Side-chain edits to a minibinder against a Hyphomicrobiales phasin domain

The binder covers a largely helical surface of a phasin domain-containing protein from Hyphomicrobiales, where patches of alanine, leucine and isoleucine are bordered by lysines. All structures here are models, and every effect on binding comes from a calculation on the interface, not from an experiment.

Target sequence: MPTDITADLASIANQIIAQATTIGGETWSKIQKSAPLYIRGFSQNLLDIAAGVLANEITKADAKLYLLNARLLLVQGIANTAQIMLVQVQKFIDSVLNIVKGAINTSLKVAIL

Starting binder, 75 residues in three helices: MEELERRAREAMRRAIALRARLDRGDDDDEEEIEEEMDSLFEVMKEISRELKEDGSPEARVYLFYLAFAFLLVLL

Co-folded model of the target and the binder:
């Protein structure tokens, strides 16, 4: 039903946190206290960017730049707050986002049935 | 609203297919991918405008589906 994906959209942050928890490991154990704040902000940025493009308020080029910046701010915020190397956070977050991308893909496939 | 839903689902299908092409990474036809992306985004903007004019709860759900389709392509 269409209303199910609306709940999923509102919980992108929760999906990212859930997948991060499933991966776990040393990196997650170091960042798990601080990461949710930054993940929730990142998720809102994603939705705002998509809405802006679809409303013709920002360009595709702007969206690509804004997405790049949003990812950098997410990684940088977590790394600074948890005081661990930026590259460790970046590698972990990229892994999580790859899984979330798959979840989005699956949700869309179900919605179009 | 029924026709808008059909058009939205088709746009979502195109986004899924485009993501699969991007993930293969061995496609040398970068220009064709960019052209499809531009074409898809223009269609999604049109559908989004019409869904906003409709204003129903069902239309709002499809607006979120289109946002997810957009994110799928750009992530």
């Amino acid at each position: 039903m269409p209303t199910d994906i609306t709940a999923d959209l509102a919980s992108i942050a929760n999906q990212i946190i859930a997948q991060a928890t499933t991966i776990g490991g040393e990196t997650w154990s170091k960042i798990q206290k601080s990461a949710p704040l930054y993940i929730r902000g990142f998720s809102q940025n994603l939705l705002d960017i998509a809405a802006g493009v679809l409303a013709n308020e920002i360009t595709k080029a702007d969206a690509k730049l804004y997405l790049l910046n949003a990812r950098l701010l997410l990684v940088q915020g977590i790394a600074n707050t948890a005081q661990i190397m930026l590259v460790q956070v970046q590698k972990f977050i990229d892994s999580v986002l790859n899984i979330v991308k798959g979840a989005i893909n699956t949700s869309l496939k179900v919605a179009i049935l | 609203m029924e026709e808008l839903e059909r058009r939205a689902r088709e746009a979502m299908r195109r986004a899924i297919a485009l993501r699969a092409r991007l993930d293969r990474g061995d496609d040398d036809d970068e220009e064709e991918i960019e052209e499809e992306m531009d074409s898809l985004f223009e269609v999604m903007k049109e559908i989004s405008r019409e869904l906003k004019e409709d204003g129903s709860p069902e239309a709002r759900v499809y607006l979120f589906y289109l946002a997810f389709a957009f994110l799928l392509v750009l992530l």

At the outset, binder helix 1 lies against target L108, K109 and I112. Helix 2 meets target L54 and N56 and pairs its acidic residues with target K60 and K64. Helix 3 spans from target L46, A50 and V53 across to target I104 and L108. Edits always refer to the binder. Each variant is made from and compared with the working design, the best so far, and is discarded unless stated otherwise.

(1) R13K/E34D/A69P is a much poorer predicted binder. K13 keeps the arginine's contact with target I112, but the shorter D34 pairs only with target K60, where glutamate also reached K64. P69 presses more closely on target L108, yet proline lacks the amide hydrogen a helix needs. It may distort helix 3, whose F68 loses target I104.

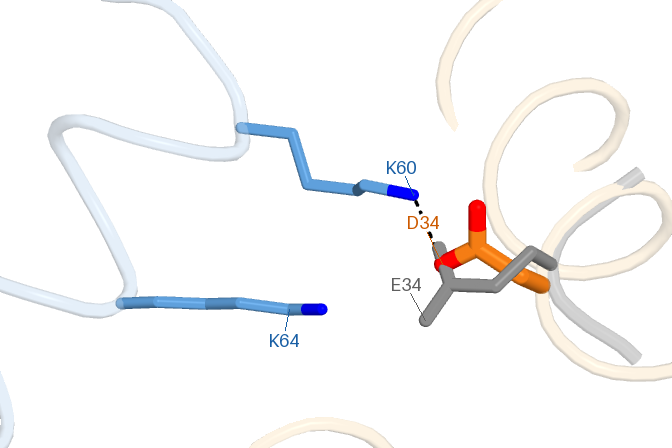
E34D beside target K60 and K64, with the old side chain gray, the new one orange and target residues blue. These views use one predicted model apiece and draw its polar contacts as dashes; the text goes by what most predictions agree on, which may be fewer bonds.

(2) With F64H/L66V/A67K, predicted affinity rises, and the variant becomes the working design. All three edits lie in helix 3. H64 newly grazes target I5 and D8, V66 gives up a faint contact with target L54, and K67 only brushes that leucine. Binder E34 gains a backbone hydrogen bond to target K60, but these small shifts do not clearly explain the gain.

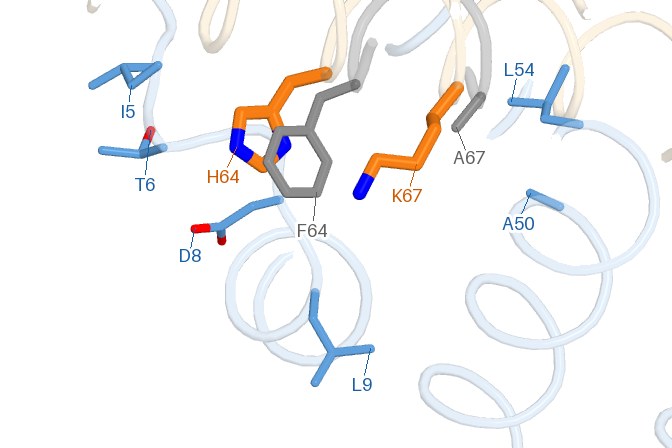
F64H and A67K with target I5, D8, A50 and L54.

(3) E5D/K45V/F68Y/L74V is predicted to be neutral. Position 5 stays out of the interface. V45 loses the lysine's hydrogen bond to target N56, and V74 keeps target L67 but not A63. Y68 holds on to target I12 while adding I104 and a hydrogen bond to the target L9 backbone, so gains and losses may cancel.

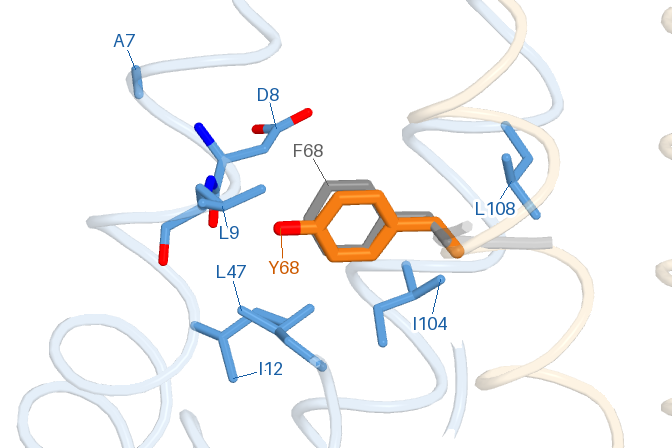
F68Y among target L9, I12, I104 and L108.

(4) E34T/F41Y scores below the working design. Y41 rests against target K60 as phenylalanine did. T34, short and uncharged, loses the salt bridges to target K60 and K64, and nearby binder M37 also leaves K60. The missing charge pairing is the likelier cause.

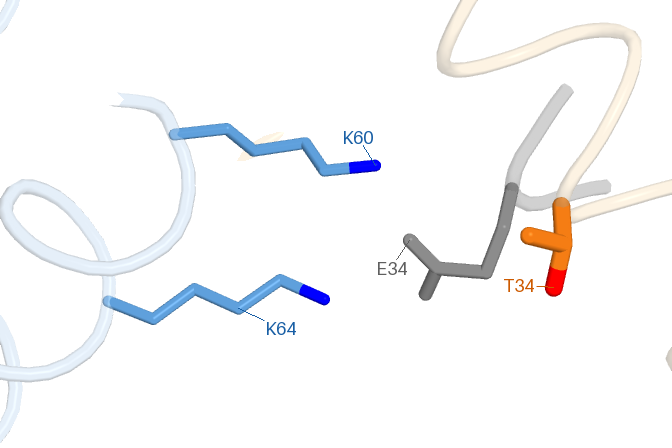
E34T near target K60 and K64.

(5) Predicted affinity falls steeply with R9Q/I16P/L75F. Q9 still touches target I112 but lacks the arginine's hydrogen bonds to the backbone of target I112 and L113. P16 trades target K109 for N105 and puts a helix breaker in helix 1. F75 reaches new target neighbours, including F42 and L97, but any benefit appears to be outweighed.

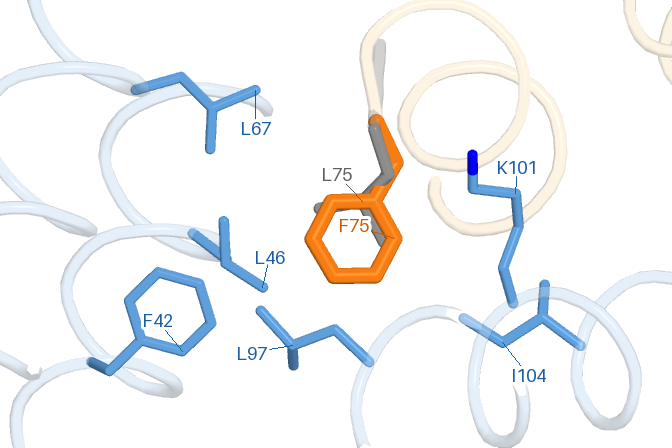
L75F among target F42, L46, L97 and K101.

(6) S48W/L74M is a better predicted binder and is carried forward. In helix 2, serine hardly reached target L54, whereas the broad W48 ring covers both A51 and L54, plausibly burying exposed nonpolar surface. The flexible M74 keeps target A63 and L67 and adds K64. Binder M44 and V66 also settle on target L54, and binder K67 on target L47. Either edit, or both, could account for the gain.

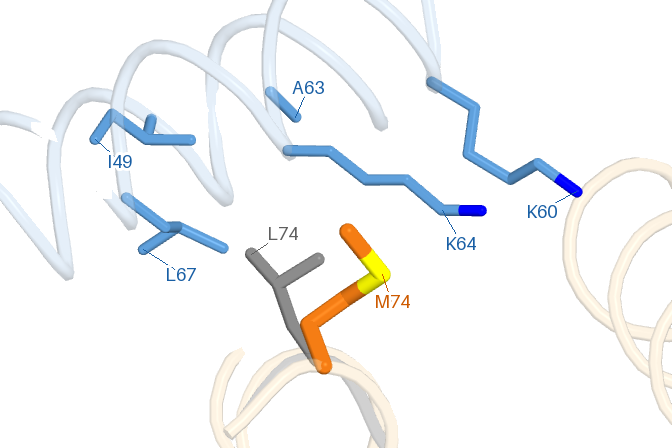
L74M with target A63, K64 and L67.

(7) M12Q/K67S is predicted to be strongly deleterious. Binder K67 had laid its long aliphatic stem across target L47, A50 and L54, whereas serine scarcely reaches the last two. Q12 touches target L108 as well as I112, but brings a polar amide to a nonpolar spot. Both edits plausibly weaken hydrophobic packing.

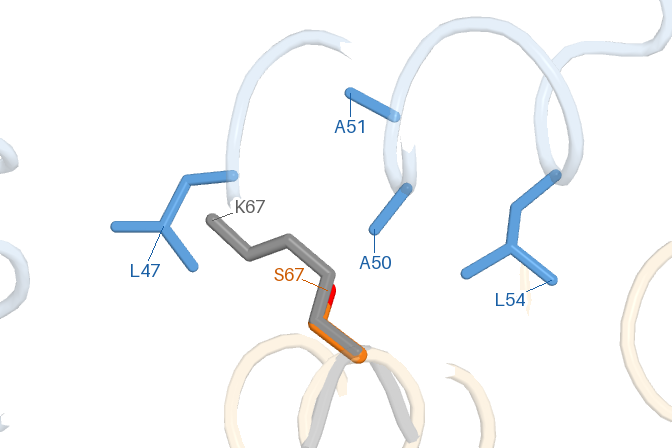
K67S facing target L47, A50, A51 and L54.

(8) R13Y/E34T/K67Y/L72Y scores far below the working design. Y13 nearly loses target I112, and T34 again forfeits the salt bridges. Y67 adds target A51, and Y72 adds target K101 and a hydrogen bond to N105. However, binder W48 loses target A51, and binder M44 and V66 lose target L54, so the new bulk may displace useful packing.

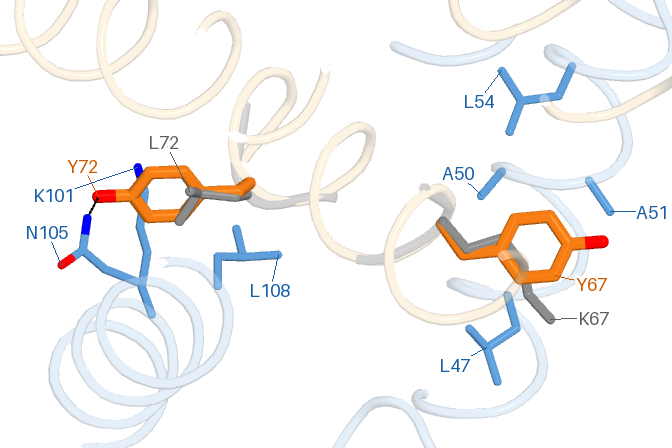
K67Y and L72Y with target A50, A51, L54, N105 and L108.

(9) W48I/F70L lowers predicted affinity sharply. I48 keeps target L54 but no longer covers A51, while L70 stays on target A50 and exchanges V53 for L54. Binder M44 and V66 lose target L54 too. Smaller aliphatic side chains seem to cover this patch less well than the two rings, though the edits cannot be separated.

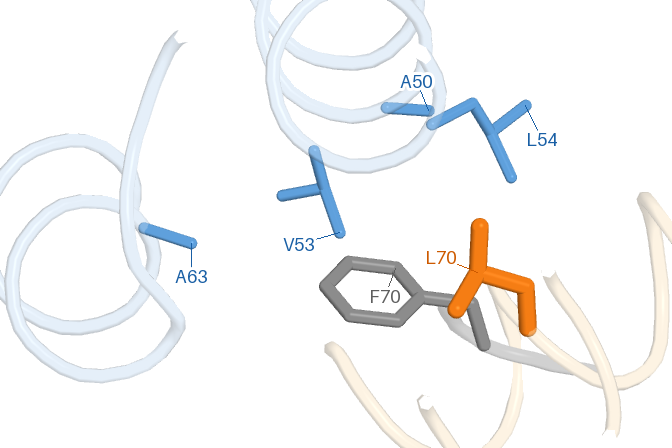
F70L over target A50, V53 and L54.

(10) R9K/I16R/V66L is a far poorer predicted binder, and its pose shifts. R16 hydrogen-bonds to target N105 without the isoleucine's packing on L108 and K109. K9 leaves target I112, as does binder R13, and L66 moves from target L54 to L108. Binder E34 also loses its salt bridge to target K64, so the cost probably reflects the displacement as a whole.

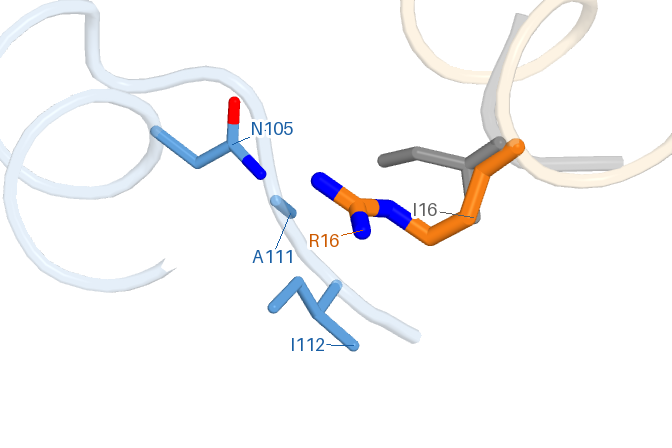
I16R with target N105, A111 and I112, the old binder laid onto the new pose.

(11) R9K/V43S leaves predicted affinity about level. K9 lies against target I112 as arginine did and hydrogen-bonds to its backbone, while position 43 has no lasting target contact before or after. Lysine thus seems an adequate substitute, and is unlikely by itself to explain the previous variant's shift.

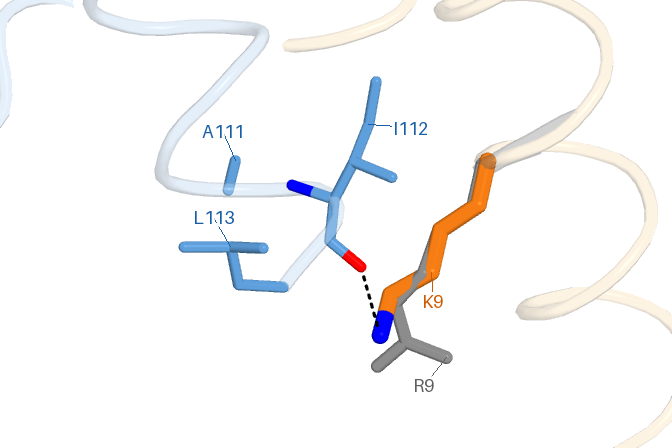
R9K beside target A111, I112 and L113.

(12) K45S/F68V/L71Y scores well below the working design, a large drop. S45 hydrogen-bonds to the target L54 backbone but loses V53 and N56. V68 leaves target I12 for L108, and the larger Y71 takes up target I12 while retaining L46 and A50. Losing one ring and setting a hydroxyl among nonpolar residues may spoil the fit of helix 3.

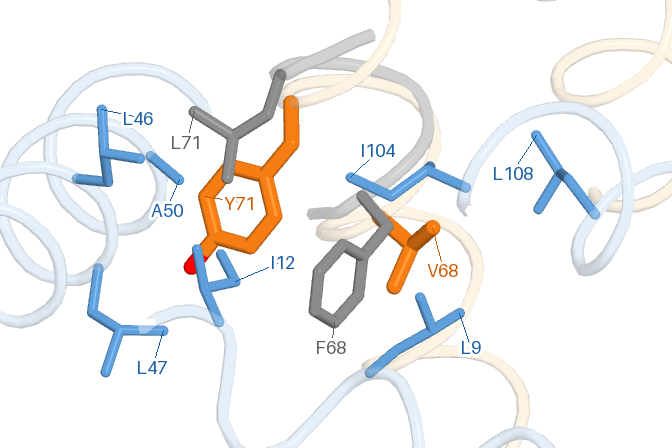
L71Y and F68V with target I12, L46, A50 and L108.

(13) R13A/D38A/V61A/F70I is predicted to be deleterious. A13 hardly reaches target I112, A38 cannot form the aspartate's salt bridge with target K60, and A61 loses a marginal contact with target T3. I70, like L70 earlier, exchanges target V53 for L54. The cost could be spread over several of these losses.

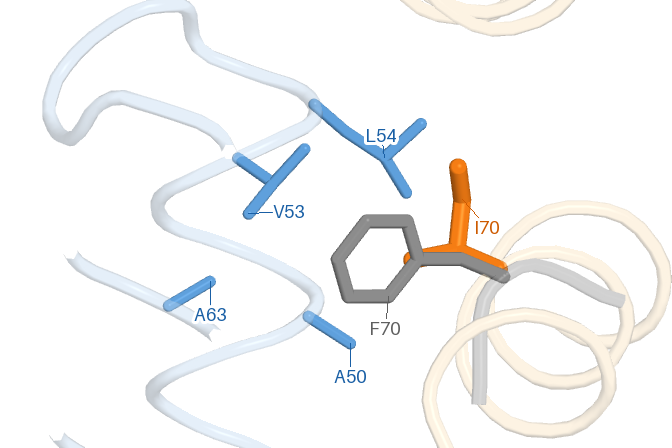
F70I against target A50, V53 and L54.

(14) Predicted affinity falls heavily with K45I/Y65F, for which no reliable binding arrangement emerges. In the working design, K45 lies along target V53 and L54 and hydrogen-bonds to N56, while Y65 rests on target L108 and A111. Both edits remove a polar group. Valine at 45 was tolerated in variant 3, which casts some suspicion on Y65F, but there are no trustworthy new contacts to test this.

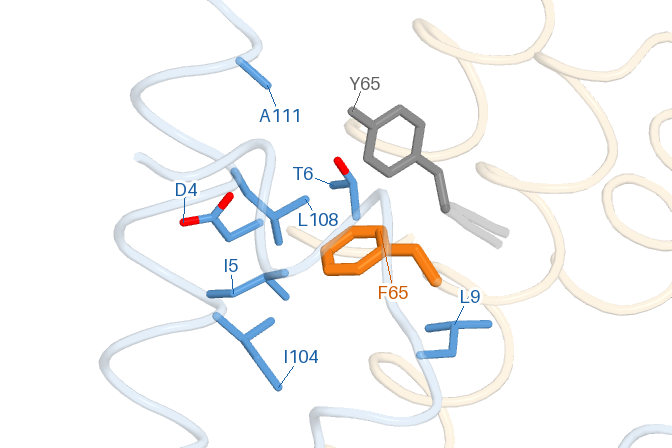
Y65F with target I5, L9, L108 and A111.

(15) R9L/E34A is a poorer predicted binder. L9 maintains the contact with target I112, whereas A34 only skims target K60 and forms neither salt bridge. As with the other replacements of E34, lost pairing with the target's lysines is a reasonable explanation.

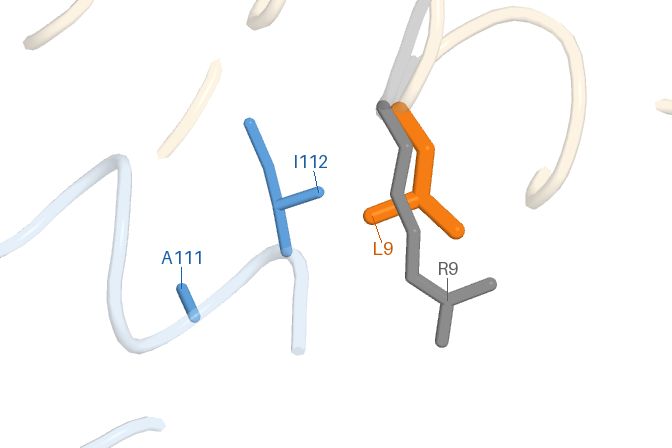
R9L next to target A111 and I112.

(16) R9K/M12I/I16R/V66L scores above the working design and replaces it. K9 stays on target I112, and L66 only grazes target L54. Binder I12 contacts both target L108 and I112, where methionine reached only I112. R16 retains packing on target L108 and K109 while hydrogen-bonding to the side chain and backbone of N105. Only M12I separates this variant from variant 10, so it is decisive in this combination. The branched isoleucine may seat helix 1 so that arginine can add hydrogen bonds without giving up packing.

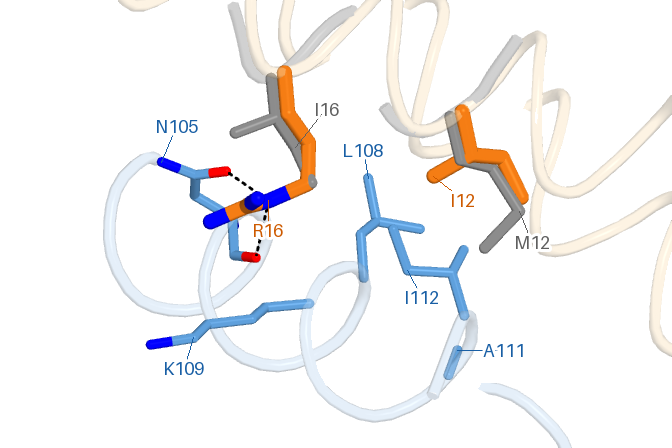
I16R and M12I with target N105, L108, K109 and I112.

(17) With L66N/F70L/L75I, predicted affinity falls. N66 moves closer to target L54, and L70 adds L54 while keeping A50 and V53, so contacts alone reveal no defect there. The terminal I75, however, loses the leucine's packing on target L46 and the backbone hydrogen bond to target K101. A looser binder tail may contribute, as may the missing ring at 70.

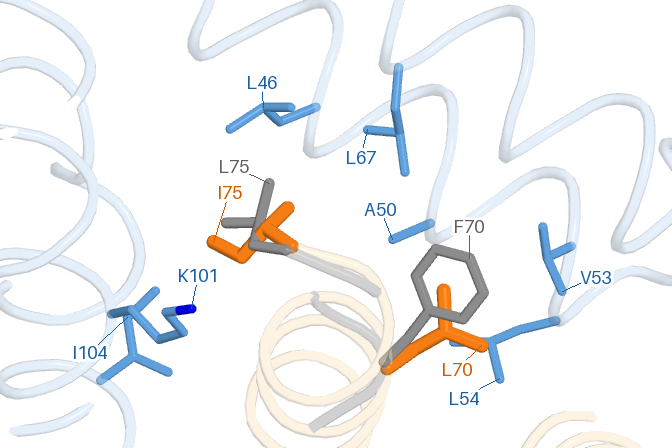
F70L and L75I with target L46, A50, V53, L54 and K101.

(18) K9F/E34A/Y65F/F68R is a much poorer predicted binder and cannot be placed on the target with confidence. The edits remove the glutamate that paired with target K60 and K64, and put a charge where F68 met target I12 and L108. They also alter the side chains facing target A111 and I112. Y65F is shared with variant 14, the other uncertain complex, but is never tested alone.

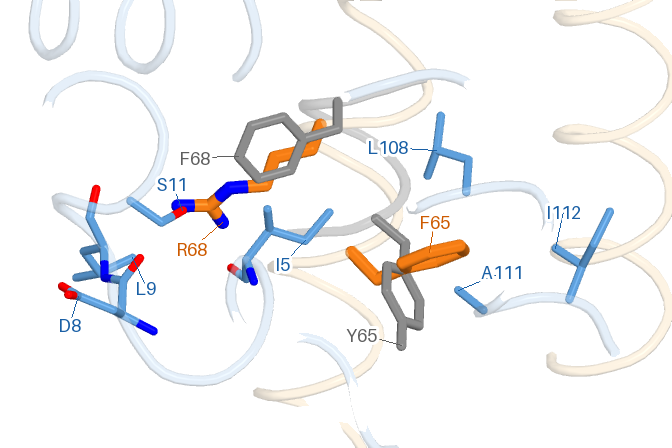
F68R and Y65F with target L9, L108, A111 and I112, the variant laid onto the earlier design's pose.

The best design overall is variant 16, a far better predicted binder than the start, with a confidently modelled interface. It carries R9K/M12I/I16R/S48W/F64H/A67K/L74M, position 66 having returned to leucine.

Final sequence: MEELERRAKEAIRRARALRARLDRGDDDDEEEIEEEMDSLFEVMKEIWRELKEDGSPEARVYLHYLKFAFLLVML

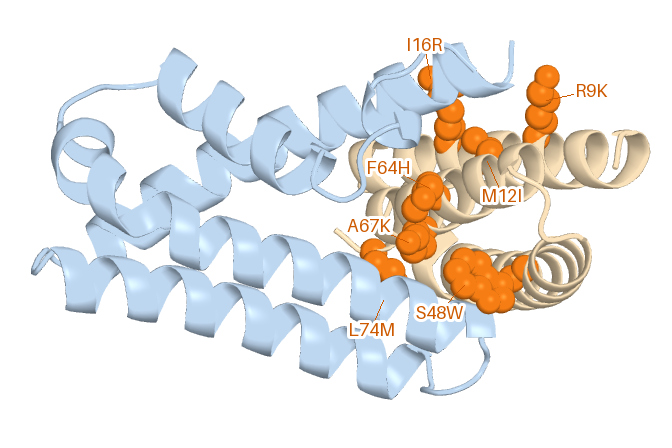
The final complex, with the target pale blue, the binder pale orange and side chains that differ from the start as orange spheres.

The predictions favor a binder that covers the target's nonpolar patches and pairs with the polar groups at their edges, although edits came in groups and most single-position preferences are inferred. Over target A50, A51, V53 and L54, they favor aromatic rings at binder positions 48 and 70 and a long, slender side chain at 67. Around target L108 and I112, they favor isoleucine at binder position 12, with arginine at 16 reaching target N105 when that isoleucine is present. Arginine or lysine serves at 9, and arginine is retained at 13. Binder Y65, an aromatic at 68, leucines at 71, 72 and 75 and methionine at 74 complete the packing along helix 3. Target K60 and K64 are best met by binder E34 and D38, and every variant replacing E34 is a poorer predicted binder.

The predictions argue against proline within the helices, shortening or neutralizing those acids, shrinking the side chains over target A50 and L54, and placing charged or amide groups on the nonpolar surface at target L108. Y65F also warrants caution. Extra contacts do not guarantee a predicted gain, since several discarded variants reach new target residues while losing established packing.